# A nanobody against the histidine-lined face of a MoaD family protein

## The site and the parent sequence

Histidines give this site its character: three of them stand close together on the target, beside a strand edge lined with nonpolar residues. The target was a MoaD family protein from Synergistales, and the sequence used may be one domain of it. Proteins of this family are small and ubiquitin-like, and many act as sulfur carriers.

Target sequence: MKVLFFATFRELAGRREDQAEASTVRELLEVLSRRYGRSFHDAVLKDGAMSDQVIVLVNGHHVAHLDGEETRLNPDDQVSIFPVIGGG

Starting nanobody: EVQLVESGGGLVQPGGSLRLSCTASGMIFNILTIGWYRQAPGNQRELAATIYNKNGLLYADSVKGRFTISRDKNTVYLQMNSLKPEDTAVYYCHLEKIDEDEGVFQYWGQGTQVTVSS

Computed backbone of the complex, before any changes:
């Protein structure tokens, strides 16, 4: 599937977009972490689970409103990755 | 800075109704989600209802058919009908706004108590 990076994730990945294959959002974040290294990993994962400091959209839909990190992904999906800012 | 102000909570008998409102102060663009979470004592905060991507509606299974979320500009409403004791919780307004260059900003209200008891 196509992966879009926004804000600080463009710097952490060194690019605005990528292609990747995974069956779930959590698996996708693990794949990307291996690809981009520790700084990316620490931004998206905490204790082996999706961090609360990252927002993931699947086809524009916030995964917290789907199945969260276990949201299933298809090859034609578009995934967008944003950092959480401020957090009040 | 965005501030969220909830109102409409209170004490109601089982089977009763309440309407919560939440007004977001300030000029807010690019709202990704706006809605309501709730937290009963000893529990984690959980989603009750949200509006996402302008037109998407999502309800927790436990409130479907009883709660209705709606929005008018910067104010979101939660109409709660057929209330049950298990709906007793603090209800928090939650708003996320999205910026492609900065990320997602999240805001929480102070909470309003809803108590369903005889």
């Amino acid at each position: 599937m196509k992966v879009l990076f926004f804000a600080t994730f463009r710097e952490l990945a060194g690019r605005r977009e990528d292609q990747a294959e995974a069956s779930t959002v959590r698996e996708l974040l693990e794949v990307l972490s291996r690809r981009y290294g520790r700084s990316f990993h620490d931004a998206v994962l905490k204790d082996g689970a999706m961090s609360d400091q990252v927002i993931v959209l699947v086809n524009g839909h916030h995964v917290a409103h789907l199945d969260g990190e276990e949201t299933r992904l298809n090859p034609d999906d578009q995934v967008s990755i944003f950092p959480v800012i401020g957090g009040g | 800075e965005v501030q969220l102000v909830e109102s409409g909570g209170g004490l109601v008998q089982p089977g009763g109704s309440l309407r919560l409102s939440c007004t977001a102060s300030g000029m807010i663009f690019n709202i990704l989600t706006i809605g309501w979470y709730r937290q009963a004592p000893g529990n984690q905060r959980e989603l009750a209802a949200t509006i996402y991507n302008k037109n998407g509606l999502l309800y927790a299974d436990s409130v479907k058919g009883r709660f209705t979320i709606s929005r008018d500009k910067n104010t979101v409403y939660l109409q709660m009908n057929s209330l049950k004791p298990e709906d007793t919780a603090v209800y928090y307004c939650h708003l996320e706004k999205i910026d492609e260059d900065e990320g997602v900003f999240q805001y929480w209200g102070q909470g309003t108590q809803v108590t369903v008891s005889s």

Numbering ran sequentially along each chain. Every structure and every outcome below was computed; none was measured, and whether any of these designs binds is unknown.

In the starting model, the target's H65 lay under CDR2 and the edge of CDR1, touched by the binder's T33, T50 and L58. H62 met L32 of CDR1 and E96 of CDR3. The rest of CDR3 ran along the target's F82–I85 segment, with E100 reaching F6 and D101 forming a salt bridge with R10. A candidate became the new parent sequence only when it was a better predicted binder; otherwise its changes were dropped.

## CDR3 beside the F82–I85 segment

The first candidate carried one change, G to Y at position 103. This CDR3 glycine made only slight contact with the target's A7, F82, P83 and I85. The candidate was a far poorer predicted binder than the parent sequence, and the model settled on no reliable placement for it. Tyrosine is much larger than glycine, so crowding is a likely reason.

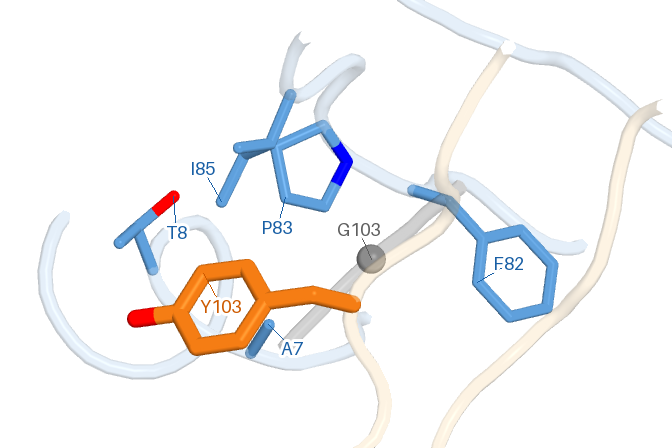
Close-up of G to Y at position 103, with the target's A7, T8, F82, P83 and I85; the old side chain is gray, the new one orange and the target blue. Here and below, any dashes link polar atoms that lie close in one sampled model; only those that persist from model to model count as bonds in the text.

The next candidate combined four changes: Y to L at 52, L to H at 58, D to F at 101 and Q to N at 106. In CDR2, Y52 had brushed H61 and H65, and L58 had rested on H65. In CDR3, D101 had held R10 through its salt bridge, and Q106 had lain against V84. Together the changes gave a far poorer predicted binder, again without a dependable pose. Phenylalanine cannot replace the charge that D101 offered R10, which may have contributed, but the four effects cannot be separated.

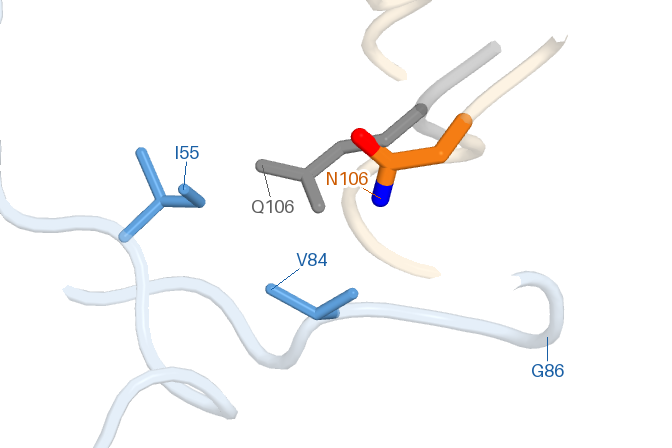
Close-up of Q to N at position 106, with the target's I55, V84 and G86.

Two changes came next: N to T at 53 and I to Y at 98. The side chain of N53 had hydrogen-bonded to the backbone of G60, while I98 had sat against F82. As a predicted binder, this candidate was about equal to the parent sequence, which was kept. T53 had no lasting contact, but Y98 still met F82, as a large and partly nonpolar side chain plausibly could. Around them, Y52 gained H62 and A64 and K54 gained G60, while T33 and T50 lost H65.

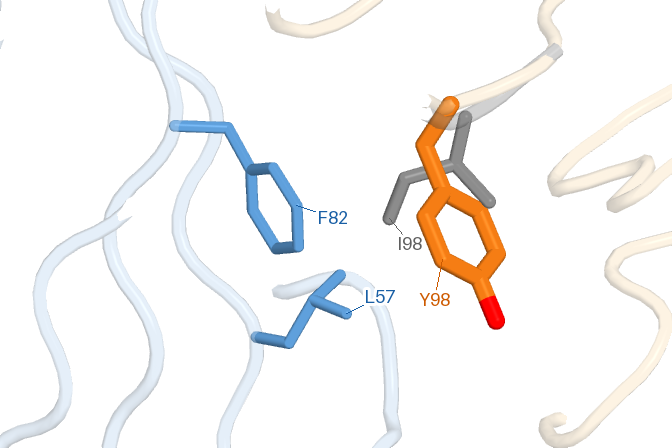
Close-up of I to Y at position 98, with the target's L57 and F82.

Position 103 was then changed from G to L, again where the glycine only grazed A7, F82, P83 and I85. The result was a far poorer predicted binder with no trustworthy pose. Leucine is nonpolar, like much of its surroundings, so size seems a likelier problem than polarity.

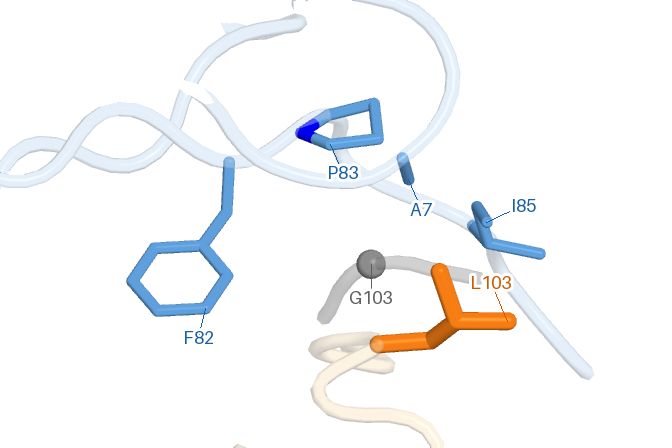
Close-up of G to L at position 103, with the target's A7, F82, P83 and I85.

## CDR1 and CDR3 around H62 and R10

One candidate paired L to A at 32 with D to P at 101. L32 had covered the target's L57 and H62, and D101 had carried the salt bridge to R10. Predicted binding was far poorer than for the parent sequence, and the pose was lost. Alanine offers less nonpolar surface than leucine and proline has no charge for R10; either loss, or both, could be responsible.

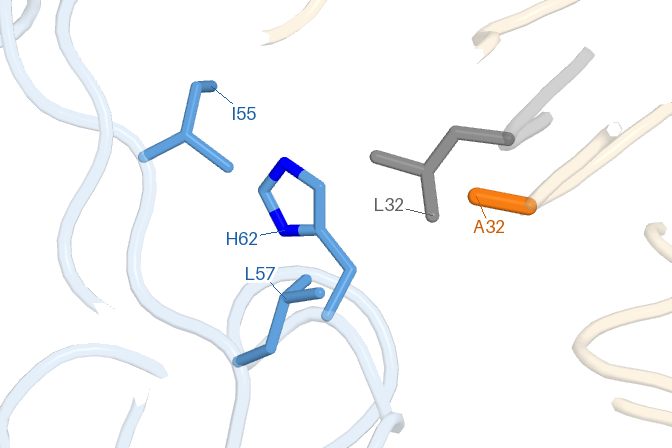
Close-up of L to A at position 32, with the target's I55, L57 and H62.

Another joined G to R at 103 with V to L at 104. G103 had made its usual light contacts, whereas V104 had set its side chain against I55 and F82 and its backbone had hydrogen-bonded with P83 and I85. This too was a far poorer predicted binder, with no reliable placement. Arginine's bulk at 103 may have mattered, though the pair leaves the share of V104 unresolved.

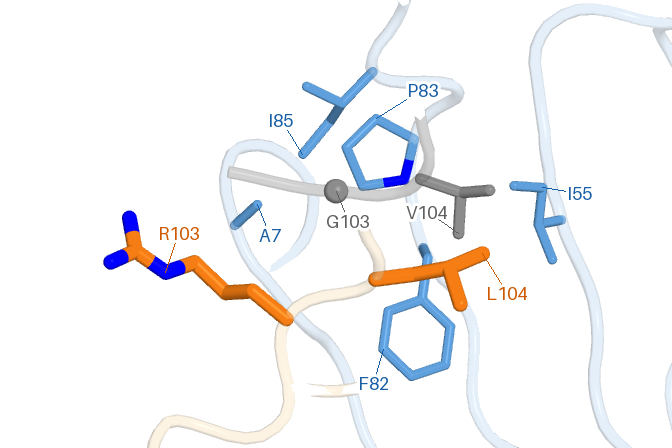
Close-up of V to L at position 104 and G to R at position 103, with the target's A7, I55, F82, P83 and I85.

Four changes followed: T to N at 33, N to Q at 53, E to Q at 96 and F to L at 105. The old residues had, in turn, touched H65, hydrogen-bonded to the backbone of G60, hydrogen-bonded to H62, and rested on I85. The parent sequence remained by far the better predicted binder, and no firm pose emerged for the candidate. Losing the negative charge of E96 beside a histidine is one possible cause among four.

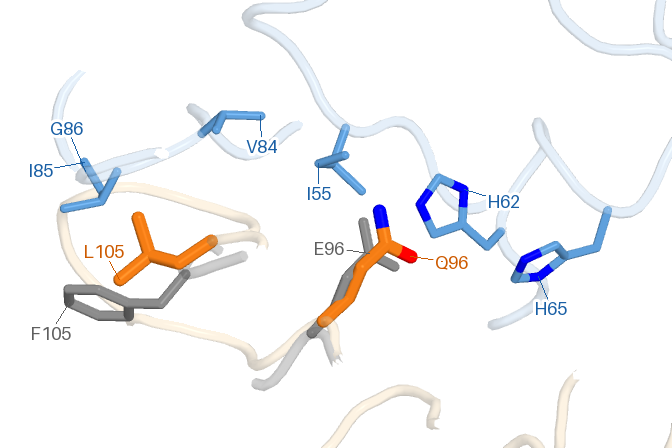
Close-up of F to L at position 105 and E to Q at position 96, with the variant laid onto the earlier design's pose and the target's I55, H62, H65, V84, I85 and G86.

The following candidate had L to I at 32, T to L at 50, I to P at 98 and V to Y at 104. These positions had covered L57 and H62, touched H65, met F82, and engaged I55 and F82, with V104 also making backbone hydrogen bonds to P83 and I85. It was a far poorer predicted binder, and its placement was uncertain. The much larger tyrosine at 104 may have crowded the strand edge, but the combination assigns no blame.

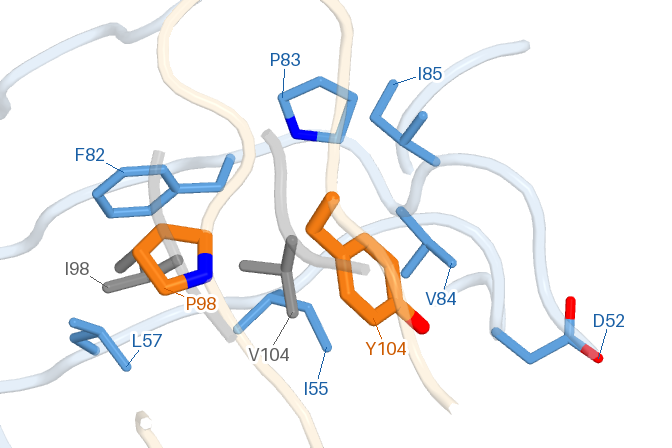
Close-up of V to Y at position 104 and I to P at position 98, with the variant laid onto the earlier design's pose and the target's D52, I55, L57, F82, P83, V84 and I85.

## CDR2 at H65 and CDR3 at I85

Attention passed to CDR2 with T to I at 50, Y to I at 52, G to D at 56 and L to K at 58. T50 and L58 had rested on H65, Y52 had only grazed H61 and H65, and G56 had no steady contact. This candidate was a better predicted binder and became the parent sequence. I50, I52 and K58 all met H65, K58 also hydrogen-bonded through its side chain to the backbone of H65, and D56 lightly touched H61, although T33 lost H65. Lysine can combine nonpolar contact with a polar one, a plausible help, but the gain belongs to the group.

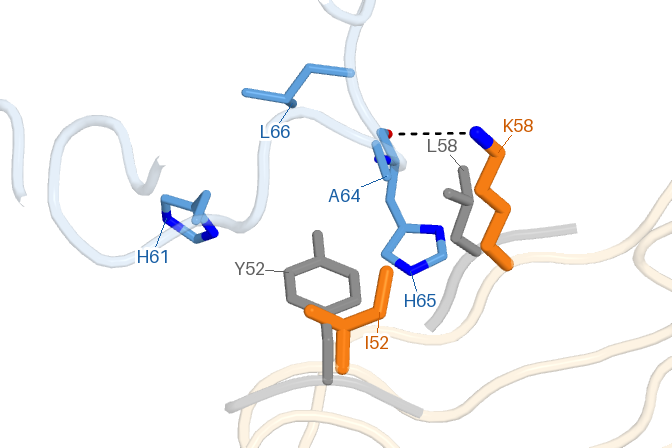
Close-up of L to K at position 58 and Y to I at position 52, with the target's H61, A64, H65 and L66.

On this new parent sequence, G to L at 103 was modelled once more, with the glycine still close to A7, F82, P83 and I85. Again the candidate was a far poorer predicted binder without a dependable pose. The altered CDR2 had not made leucine acceptable, which fits a local lack of room.

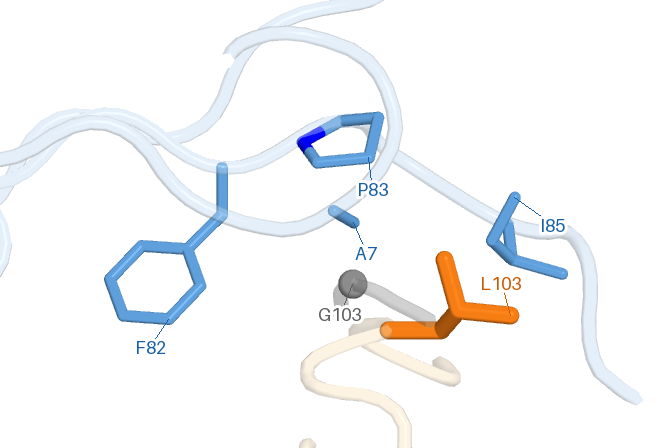
Close-up of G to L at position 103 on the later parent sequence, with the target's A7, F82, P83 and I85.

A single change then took I to S at position 52, where isoleucine had lain against H65. The candidate was a far better predicted binder and replaced the parent sequence. S52 kept its contact with H65, T33 regained H65, and K54 reached G60 and H61, while N53 lost its hydrogen bond to the backbone of G60. A small, polar side chain may suit the histidines better than a greasy one.

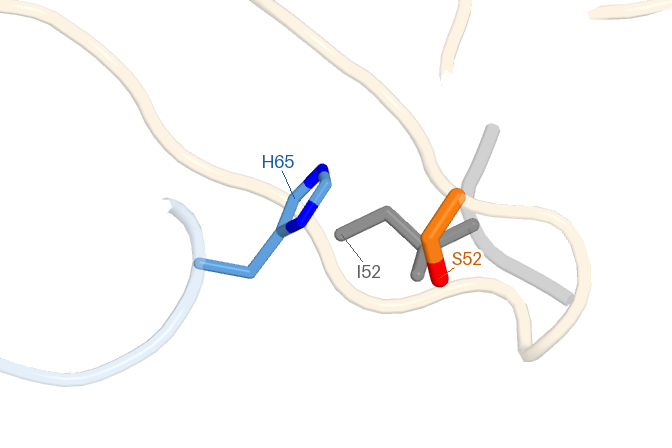
Close-up of I to S at position 52, with the target's H65.

In CDR3, E to I at position 102 replaced a residue that had only skimmed A7, P83 and I85. Predicted binding was about level with that of the parent sequence, so the change was not kept. I102 made a firmer nonpolar contact with I85, but E100 lost its backbone hydrogen bond with A7; the two may have offset each other.

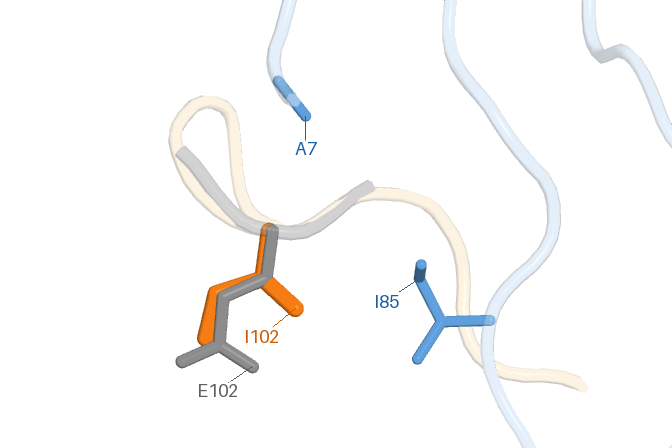
Close-up of E to I at position 102, with the target's A7 and I85.

## CDR1 and CDR2 around H65

Four changes came together: T to R at 33, S to R at 52, K to M at 58 and F to L at 105. T33, S52 and K58 had all touched H65, K58 had also hydrogen-bonded to the backbone of L66, and F105 had rested on I85. The candidate was a far poorer predicted binder, this time with its contacts resolved. R33 touched H62 and H65 and hydrogen-bonded to H65, R52 hydrogen-bonded to the backbone of G60, M58 met A64 and H65, and L105 kept I85. D56 gained a hydrogen bond to H65 and Q106 a backbone one with I85, but L32 lost H62, I50 lost H65 and K54 lost G60. The contacts alone do not explain so large a drop.

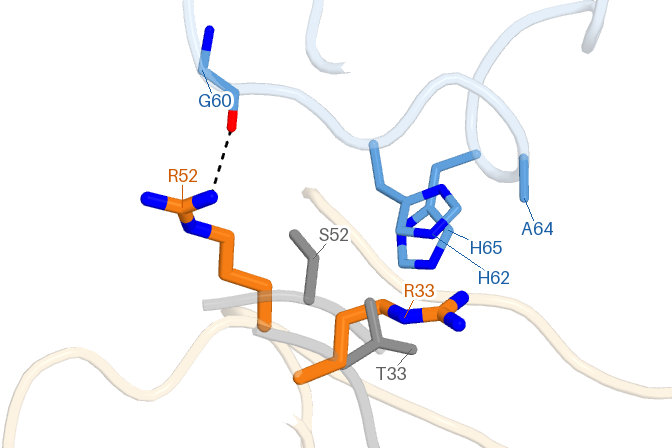
Close-up of T to R at position 33 and S to R at position 52, with the target's G60, H62, A64 and H65.

Next, T to S at 33 was paired with I to S at 50, both old residues having touched H65. The pair made a better predicted binder, and both changes were carried forward. S50 rested on H65 and hydrogen-bonded to it, while S33 kept only light contact with H62 and H65. D56 no longer lay against H61, and K58 lost its hydrogen bond to the backbone of L66. Serine's hydroxyl allows a hydrogen bond that isoleucine's side chain cannot make, though the share of each change is unknown.

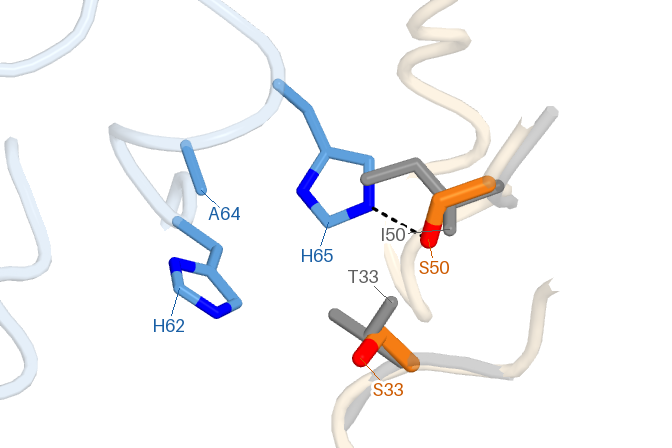
Close-up of I to S at position 50 and T to S at position 33, with the target's H62, A64 and H65.

Position 56 was then changed from D to R. The aspartate had hydrogen-bonded to H61 and touched H65. The candidate was a poorer predicted binder than the parent sequence, by a plain margin. R56 reached H61, H65 and L66 and hydrogen-bonded to the backbone of H65, yet S50 no longer rested on H65. A negative charge may simply suit this histidine cluster better than a positive one.

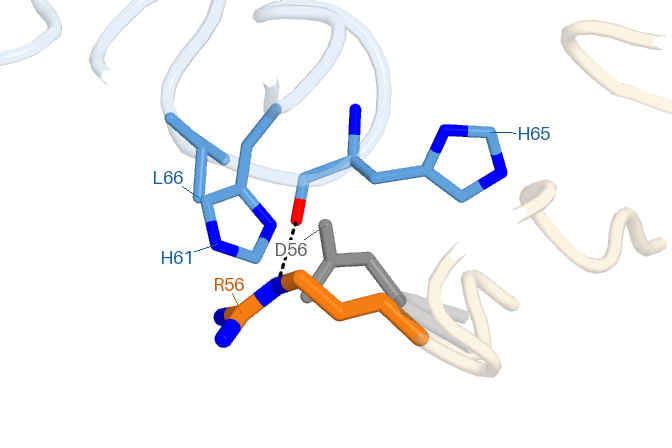
Close-up of D to R at position 56, with the target's H61, H65 and L66.

## CDR3 and its neighbours

L to F at 32 was combined with G to P at 103. L32 had covered L57 and H62, and G103 had lain lightly along A7, F82, P83 and I85. The outcome was a far poorer predicted binder with no settled pose. Both replacements are larger than the originals, so crowding is possible at either position.

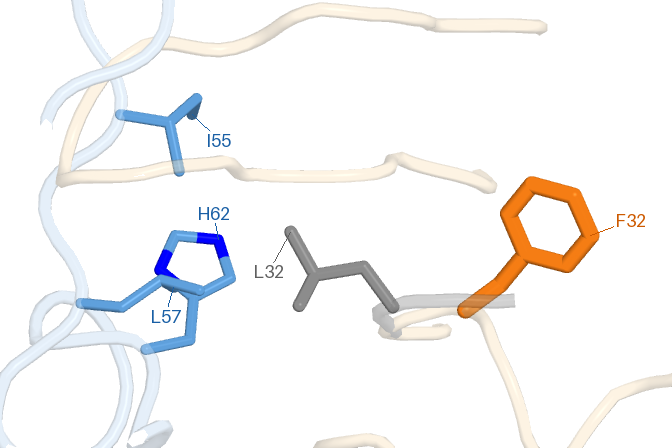
Close-up of L to F at position 32, with the variant laid onto the earlier design's pose and the target's I55, L57 and H62.

A broader candidate held S to A at 52, I to L at 98, E to Y at 102 and G to R at 103. S52 had touched H65, I98 had met F82, and E102 and G103 had made slight contacts near A7, P83 and I85, with G103 also near F82. It was a far poorer predicted binder, and its pose could not be trusted. Bulk at 103 is again a plausible contributor, not an isolated cause.

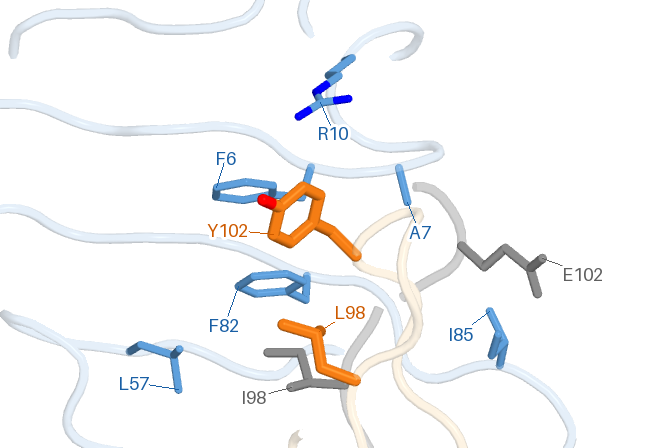
Close-up of E to Y at position 102 and I to L at position 98, with the variant laid onto the earlier design's pose and the target's F6, A7, R10, L57, F82 and I85.

The next four changes were S to L at 50, I to S at 51, V to I at 104 and Y to Q at 107. S50 had rested on and hydrogen-bonded to H65, I51 had grazed H65, V104 had joined I55 and F82 while its backbone paired with P83 and I85, and Y107 had met G87. Predicted binding was far poorer. L50 kept H65 but not the hydrogen bond, S51 still grazed H65, I104 preserved every V104 contact, and Q107 lost G87, while D56 regained its contact with H61. The lost polar contact at H65 may have contributed, but the changes were not separated.

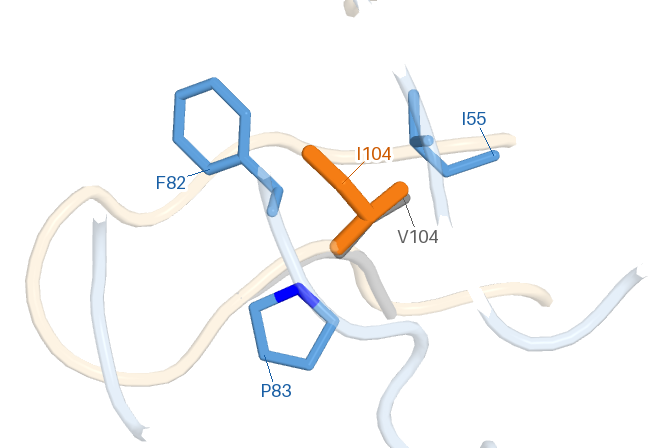
Close-up of V to I at position 104, with the target's I55, F82 and P83.

The best candidate overall was the one that introduced S33 and S50. It differed from the starting nanobody by T to S at 33, T to S at 50, Y to S at 52, G to D at 56 and L to K at 58, and was a far better predicted binder than that start.

Final nanobody: EVQLVESGGGLVQPGGSLRLSCTASGMIFNILSIGWYRQAPGNQRELAASISNKNDLKYADSVKGRFTISRDKNTVYLQMNSLKPEDTAVYYCHLEKIDEDEGVFQYWGQGTQVTVSS

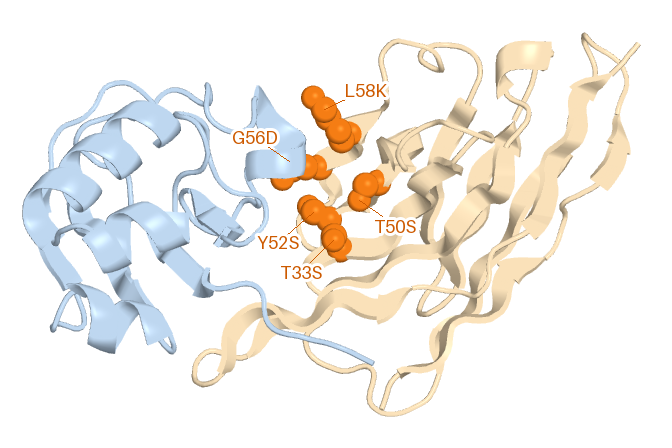
The whole final complex, with the target pale blue, the binder pale orange and the side chains that differ from the start shown as orange spheres.

## What this target wants from a binder

Over the target's H61 and H65, the predictions favored a polar CDR2. Serine at 52 had the clearest support, because it beat isoleucine as a single change. Serine at 50 and lysine at 58 arrived in improved groups, so their own shares remain uncertain. Aspartate at 56 was favored over arginine in a direct comparison; more contacts did not mean better predicted binding there.

Along the F82–I85 segment, the predictions favored glycine at 103. Tyrosine and leucine each failed there alone, and arginine and proline appeared only in failing groups, so side chains at this position are best avoided. Valine at 104 filled the space by I55 and F82 while its backbone paired with P83 and I85; leucine, tyrosine and isoleucine all came in failing combinations, which advises caution without proving valine essential. Position 98 wants a nonpolar or aromatic partner for F82, and tyrosine was tolerated there. Position 102 was permissive towards isoleucine.

Elsewhere the lessons are softer. An acid at 101 matches R10, an acid at 96 matches H62, and leucine at 32 covers L57 and H62. Every replacement at these three positions fell within a poorer group, so the predictions favor keeping the originals, without showing how much each one matters.